The target is acireductone dioxygenase from Pseudomonas, an enzyme of the methionine salvage pathway. Its binding site joins a helical stretch, a neighbouring strand and a loop, with hydrophobic side chains set among acidic ones.

Target sequence: MTRLTVYHCSTPDIPNKVLSHLEDIAATLGELAIGFERAEATLPVSFEMSAEEVMTTCQGEVDAWMAKGGYESVDVLSIDEDHGQQTSTRSQWLREHRVAGKWVLCVVAGRVQLSLHAGDYVYAVLCERDDRITVPAGMAYWLDMSDRPRLVALRVLPDPDGWRPEYVEQPVHDRFQGFDD

Starting minibinder, 94 residues: MDKIIKKFIKRNLKYYIKELDKGDDYVLSEGNNYFLYFLVRYPNFKKLLEKYKDDPKELLKVLKKIEKKLEGVSDEEFEKVFEKELEKVLKKLD

Predicted starting complex, target first:
């Protein structure tokens, strides 16, 4: 179930808020211009699909995003229990970073924790299938996954230049509870 | 739609050229391919990248030639010309 946990950075082990009602989650994130919505229809994606098969299956949804919002670049994050691609891919996501452009995380299968660092607070969103999170340009974030990760997600970006991570000089990601904690 | 597609092709092509010109052949890596949507939409472009995966300097020359052929092409014809130029290059490699 989708959950938002809000932490103050001075007390990373003590939640300030824990929200599980979608309207409350959307309202709280909306105060920071973080978008939250759920897909109208579930896409037929499985964990065994290659990134190319996932993109082909999702192409209609991606075309709609391009037409509606001018998003021009989409990446598939697909991780199975054997870590498919590499452990380095998981480590790359866990380290706090930002991207220059506004972007959307679309979870199409499995779960992931998206943690957003804004000011003195961390907004940890446990995302599940059909969740869509719009991250403001330049907002620092990291993704945390279970020890046995199962995830298929799309990252939707405004242009090809927007995907490059800018790693934060003084990251805080290792101070906070992870997906399994 | 034609104008959106033209912009989409131009931006992705320019980005590949820019990264290859810097010597950054990361864009050819099979890892997290941030351009997967473009490659799924234009399979001949994907084939072109695969054919040149070990020769990024020659790929850069080929992509610059394609970009030049697209100069002045109307919105309505842009995608068609792009696909045609890809096919021409691929035929020469086969």

All structures and binding outcomes here are computed predictions, not laboratory measurements. Each step mutates the baseline, the best binder so far, and mutated positions always belong to the binder.

## Step 1: position 37

Binder Y37, in helix 2, rests against target M55, V62, M66 and V74 and hydrogen bonds to D63. Consider Y to F at position 37, which is predicted to worsen binding. No reliable bound arrangement emerges. Phenylalanine lacks only the hydroxyl, so the bond to target D63 probably matters.

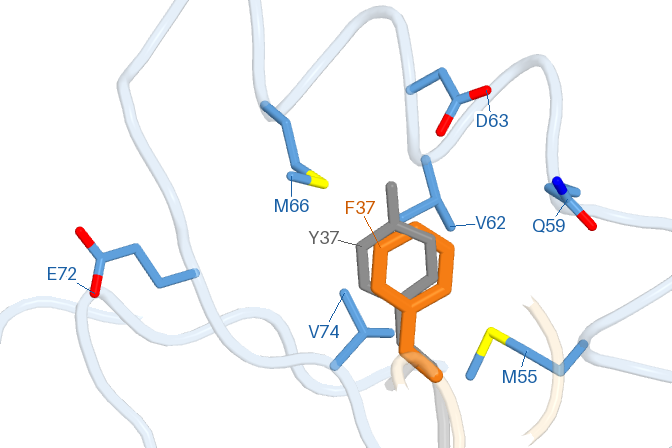
Y to F at position 37, with the old side chain gray, the new one orange and target residues, including M55, D63 and M66, blue. Dashes in these pictures mark polar contacts in a single prediction; only those that persist from model to model count as bonds in the text.

## Step 2: positions 36 and 41

The mutations are L to R at position 36 and R to A at position 41. L36 touches target A51, E52, M55 and V76, while R41 forms a salt bridge with target D63. For this variant, predicted affinity declines. Its placement is uncertain, and either charge in a hydrophobic patch or removal of the bridge could be responsible.

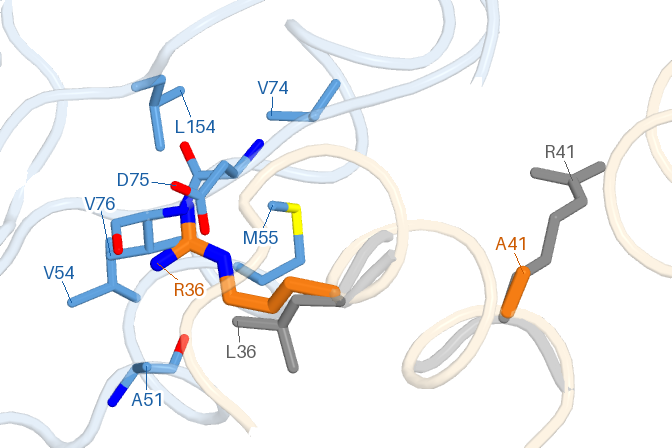
L to R at position 36 and R to A at position 41, overlaid on the earlier pose with target A51, M55 and V76.

## Step 3: positions 15 and 36

Y15, in helix 1, lies against target P160 and D161 and hydrogen bonds to R164; L36 covers the patch around target M55. Y to I at position 15 with L to N at position 36 renders the binder less potent in the prediction. No dependable pose results, perhaps because both mutations remove nonpolar surface.

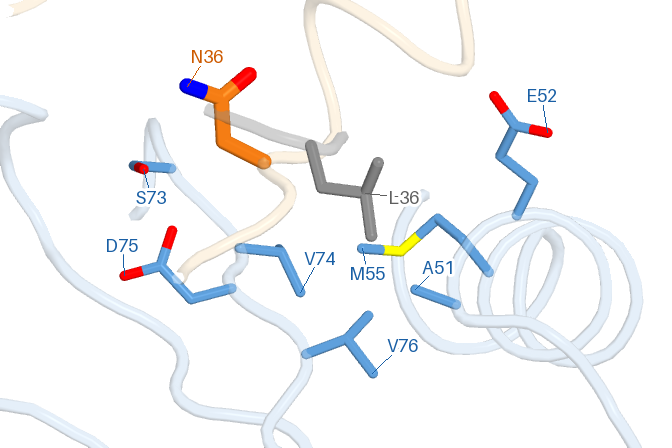
L to N at position 36, near target E52, M55 and V76.

## Step 4: positions 22 and 37

Next come K to Y at position 22 and Y to W at position 37. K22 sits near the like-charged target R164, and Y37 bonds to target D63. In terms of predicted binding, the pair falls behind the baseline. The binder cannot be placed reliably; tryptophan's bulk and missing hydroxyl may outweigh any relief of repulsion.

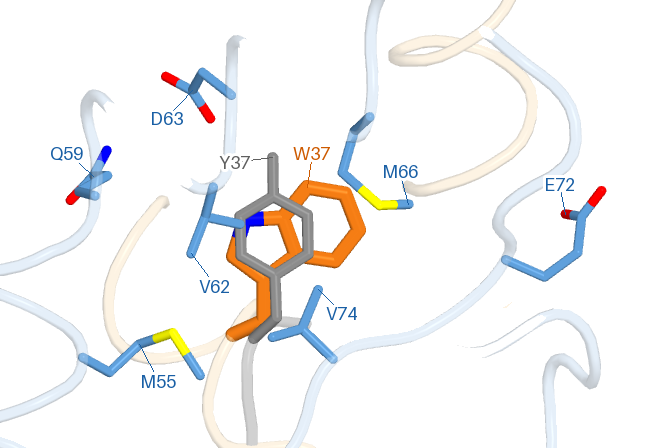
Y to W at position 37, near target M55, D63 and M66.

## Step 5: positions 15 and 36

Take Y to F at position 15 and L to I at position 36, where the old residues meet the target's P160 loop and M55 patch respectively. Compared with the baseline, this binder shows a gain in predicted affinity.

F15 keeps target P160 and D161 without bonding to R164. I36 trades target A51 for D75, and binder N12 gains a hydrogen bond to the backbone of target E72. Keeping a ring and a hydrophobic chain while reshaping them may improve the fit, though neither can be credited alone. Both carry forward.

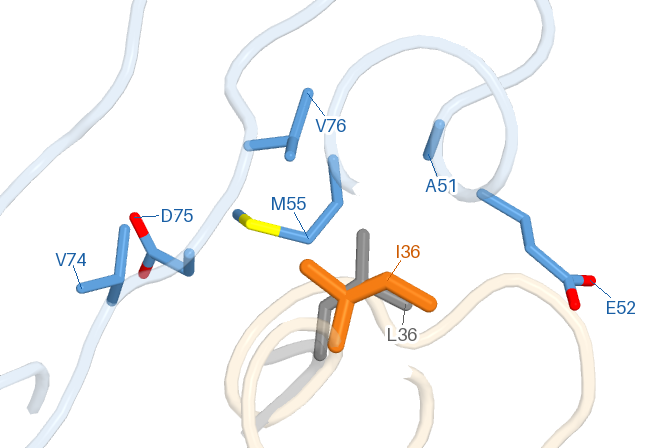
L to I at position 36, near target M55, D75 and V76.

## Step 6: position 40

V40, in helix 2, touches target M55. Consider V to I at position 40, which is expected to weaken binding. The pose becomes uncertain, suggesting little room for even one more carbon.

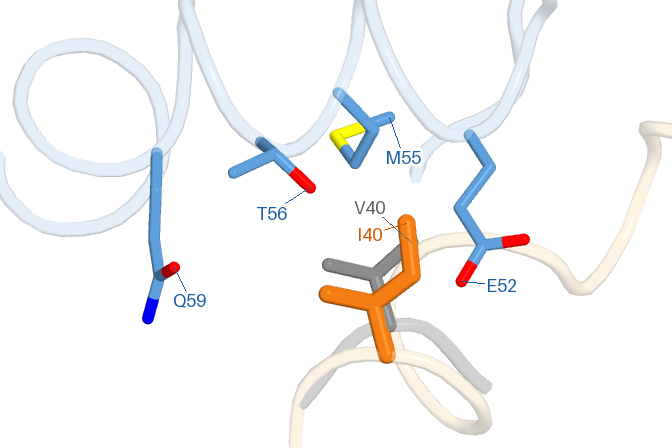
V to I at position 40, near target M55, T56 and Q59.

## Step 7: position 35

The mutation is F to N at position 35, a loop residue leaning on target W163. For this variant, computed affinity improves, and it becomes the baseline.

N35 makes no consistent contact at this stage. Binder V40 gains target T56 and Q59, while binder K7, F8 and N12 lose packing or hydrogen bonding with target E72. These mixed changes do not clearly explain the gain.

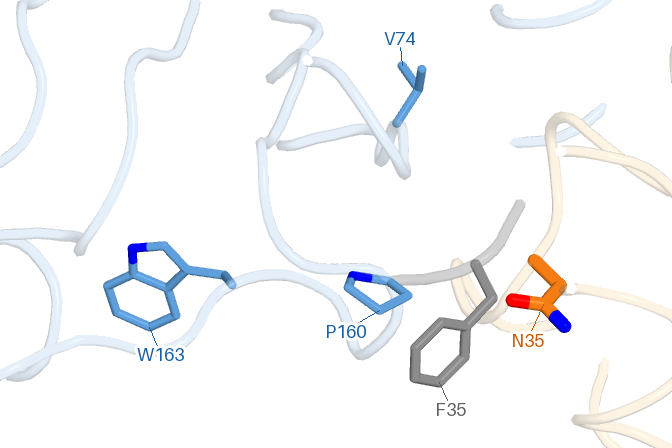
F to N at position 35, near target V74, P160 and W163.

## Step 8: positions 7 and 34

K7 forms a salt bridge with target E72, and loop residue Y34 only grazes target D161. K to R at position 7 with Y to K at position 34 renders the binder far more potent in the prediction. Both carry forward.

R7 keeps its bridge, and K34 adds one to target D161. Binder F8 and N12 regain target E72, and binder F15 settles against target P160, although binder V40 loses target Q59. Pairing positive charges with both acids plausibly steadies the whole interface.

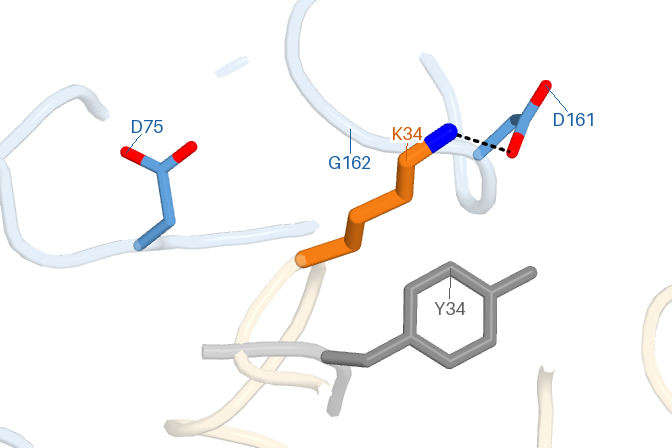
Y to K at position 34, near target D75, D161 and G162.

## Step 9: positions 12 and 36

Here N to I at position 12 accompanies I to M at position 36. N12 bonds to the backbone of target E72; I36 touches target E52, M55 and D75 and shares a backbone hydrogen bond with V74. In terms of predicted binding, this is a large step backward.

I12, whose side chain cannot hydrogen bond, finds no lasting partner. M36 touches target A51 and M55 but leaves the strand. Binder R11 picks up the target E72 backbone, yet binder I4 and F15 lose contacts. A looser hold on the strand is a likely cause.

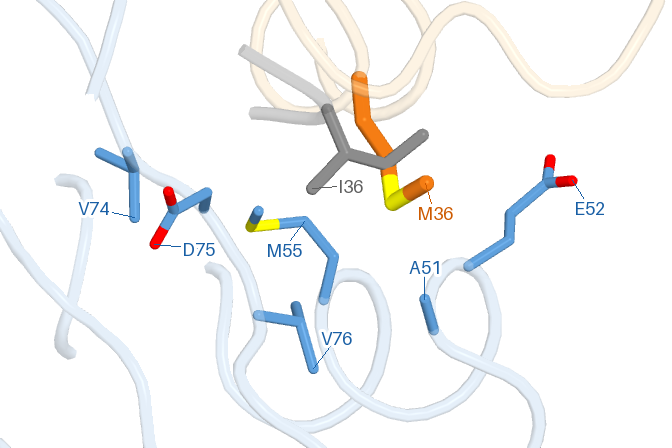
I to M at position 36, near target A51, M55 and V74.

## Step 10: positions 4 and 27

The mutations are I to V at position 4 and V to I at position 27. I4 touches target A67 and G69, while V27 has no regular target partner. Compared with the baseline, this binder shows essentially no change in predicted affinity. V4 keeps the same partners and I27 gains none, which fits that result. The baseline stays.

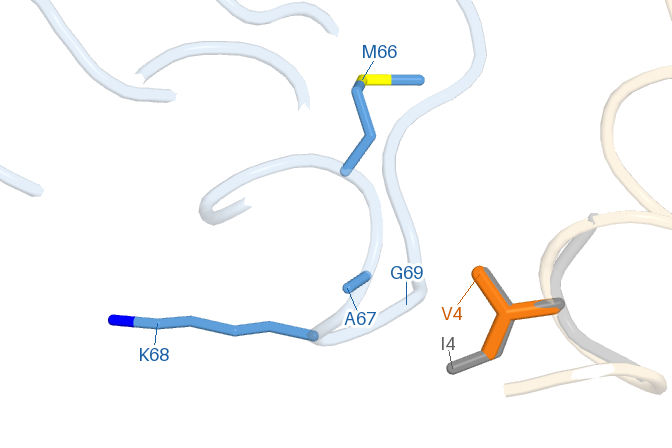
I to V at position 4, near target A67 and G69.

## Step 11: positions 15 and 40

F15 covers target P160 and D161, and V40 meets target M55. Consider F to I at position 15 with V to E at position 40, which greatly worsens predicted binding. No convincing complex forms. Losing a flat ring against proline, putting an acid beside methionine, or both may be to blame.

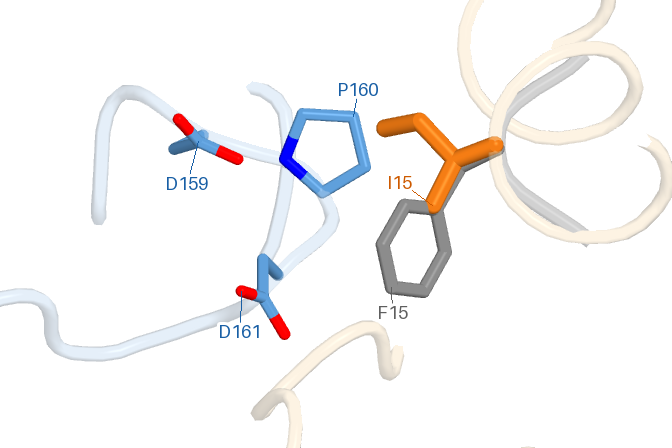
F to I at position 15, overlaid on the earlier pose with target D159, P160 and D161.

## Step 12: position 37

Y to L at position 37 replaces the ring that lies among target M55, V62, M66 and V74 and bonds to D63. For this variant, predicted affinity declines sharply. Its pose is unresolved, and hydrophobicity alone seems a poor substitute for tyrosine's shape and hydroxyl.

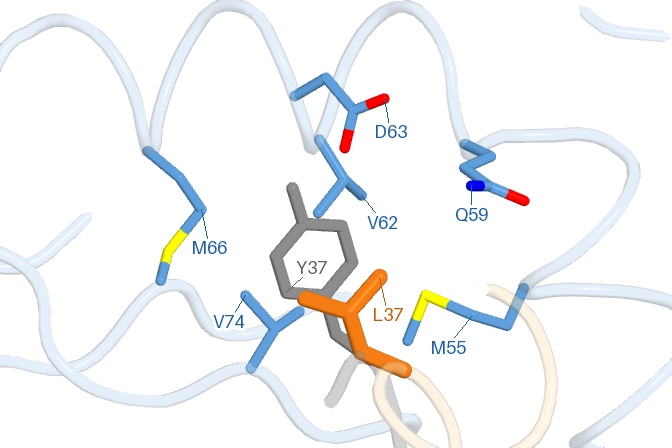
Y to L at position 37, near target V62, D63 and M66.

## Step 13: position 4

I4 lies against target A67 and G69. On its own, I to V at position 4 renders the binder less potent in the prediction. V4 retains both partners. It may pack less snugly, but the contacts do not explain why the pair in step 10 is tolerated.

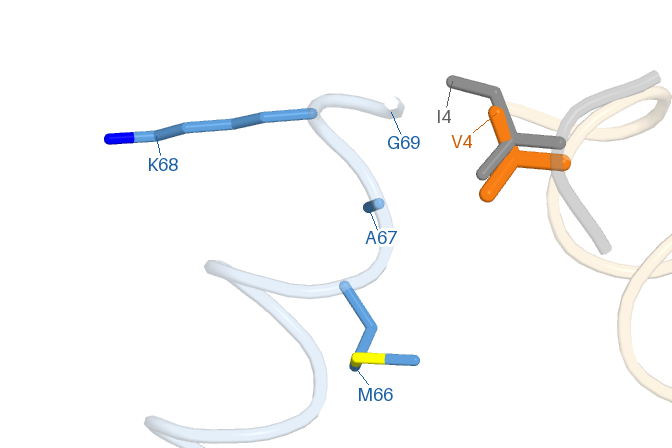
I to V at position 4, near target M66, A67, K68 and G69.

## Step 14: positions 34 and 37

K to N at position 34 and Y to W at position 37 alter the partners of target D161 and D63 respectively. In terms of modelled binding, the pair falls far below the baseline. No trustworthy pose remains. The lost charge may contribute, and tryptophan may again fit poorly.

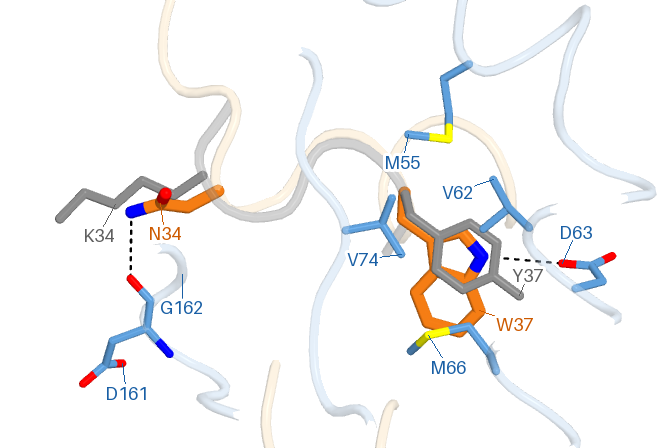
Y to W at position 37 and K to N at position 34, with target M55, D63 and D161.

## Step 15: positions 7 and 33

Take R to K at position 7 and N to I at position 33. R7 bridges to target E72, while N33 brushes target A51, V74 and D75. Compared with the baseline, this binder shows a large loss of predicted affinity.

K7 now only skims target E72, and I33 only skims target D75. Arginine's reach may help, but lysine makes this bridge in earlier designs, so the loop mutation may also be responsible.

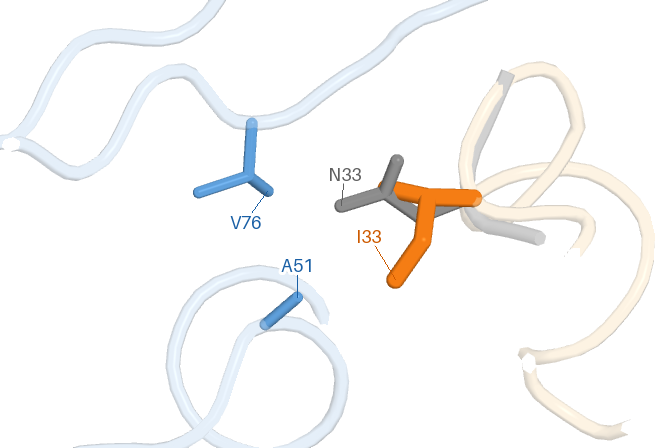
N to I at position 33, near target A51 and V76.

## Step 16: position 36

I36 spans target E52, M55 and D75, its backbone bonded to V74. Consider I to V at position 36, which is predicted to weaken binding greatly. V36 touches target A51, E52 and M55, and both it and binder Y37 lose their backbone bonds to target V74. Valine seems too short to engage helix and strand together.

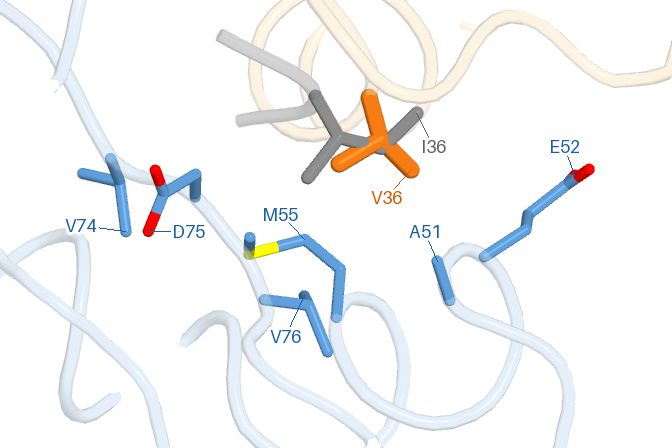
I to V at position 36, near target M55, V74 and D75.

## Step 17: positions 26 and 40

The mutations are Y to E at position 26 and V to L at position 40. Y26 hydrogen bonds to target D161, and V40 touches target M55. For this variant, computed affinity declines steeply. Its placement is unreliable; glutamate may repel target D161, and leucine may crowd target M55.

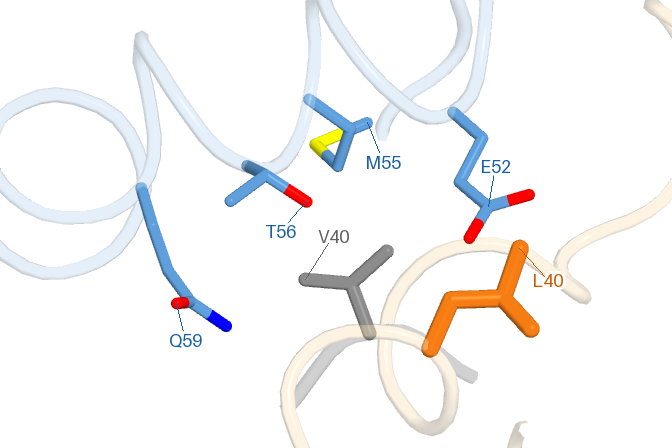
V to L at position 40, near target M55, T56 and Q59.

## What this target wants

The best design comes from step 8 and is predicted to bind far better than the start, with a confidently modelled interface. Its new residues are R7, F15, K34, N35 and I36.

Final sequence: MDKIIKRFIKRNLKFYIKELDKGDDYVLSEGNNKNIYFLVRYPNFKKLLEKYKDDPKELLKVLKKIEKKLEGVSDEEFEKVFEKELEKVLKKLD

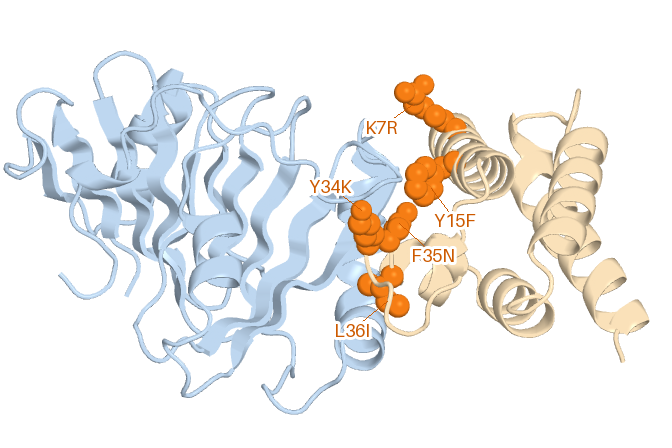
The final complex, with the target pale blue, the binder pale orange and side chains that differ from the start as orange spheres.

The predictions favor a closely fitted core on binder helix 2. Y37 supplies a ring for the hydrophobic patch and a hydroxyl for target D63, I36 spans helix and strand, and compact V40 meets target M55. Hydrogen bonds secure the target strand through the backbones of binder I36 and Y37, through binder N12, and through binder N35, which in this design reaches the backbone of target E72 and V74.

Around that core, they favor an aromatic ring at position 15 against target P160, isoleucine at position 4, and positive charges facing acids: binder R7, K34, R41 and K46 pair with target E72, D161, D63 and E52 respectively.

Single mutations argue against replacing Y37, shortening I36 or enlarging V40. Paired mutations suggest, less firmly, avoiding polar or charged side chains at positions 36 and 40, acids near target D161, and the removal of salt bridges.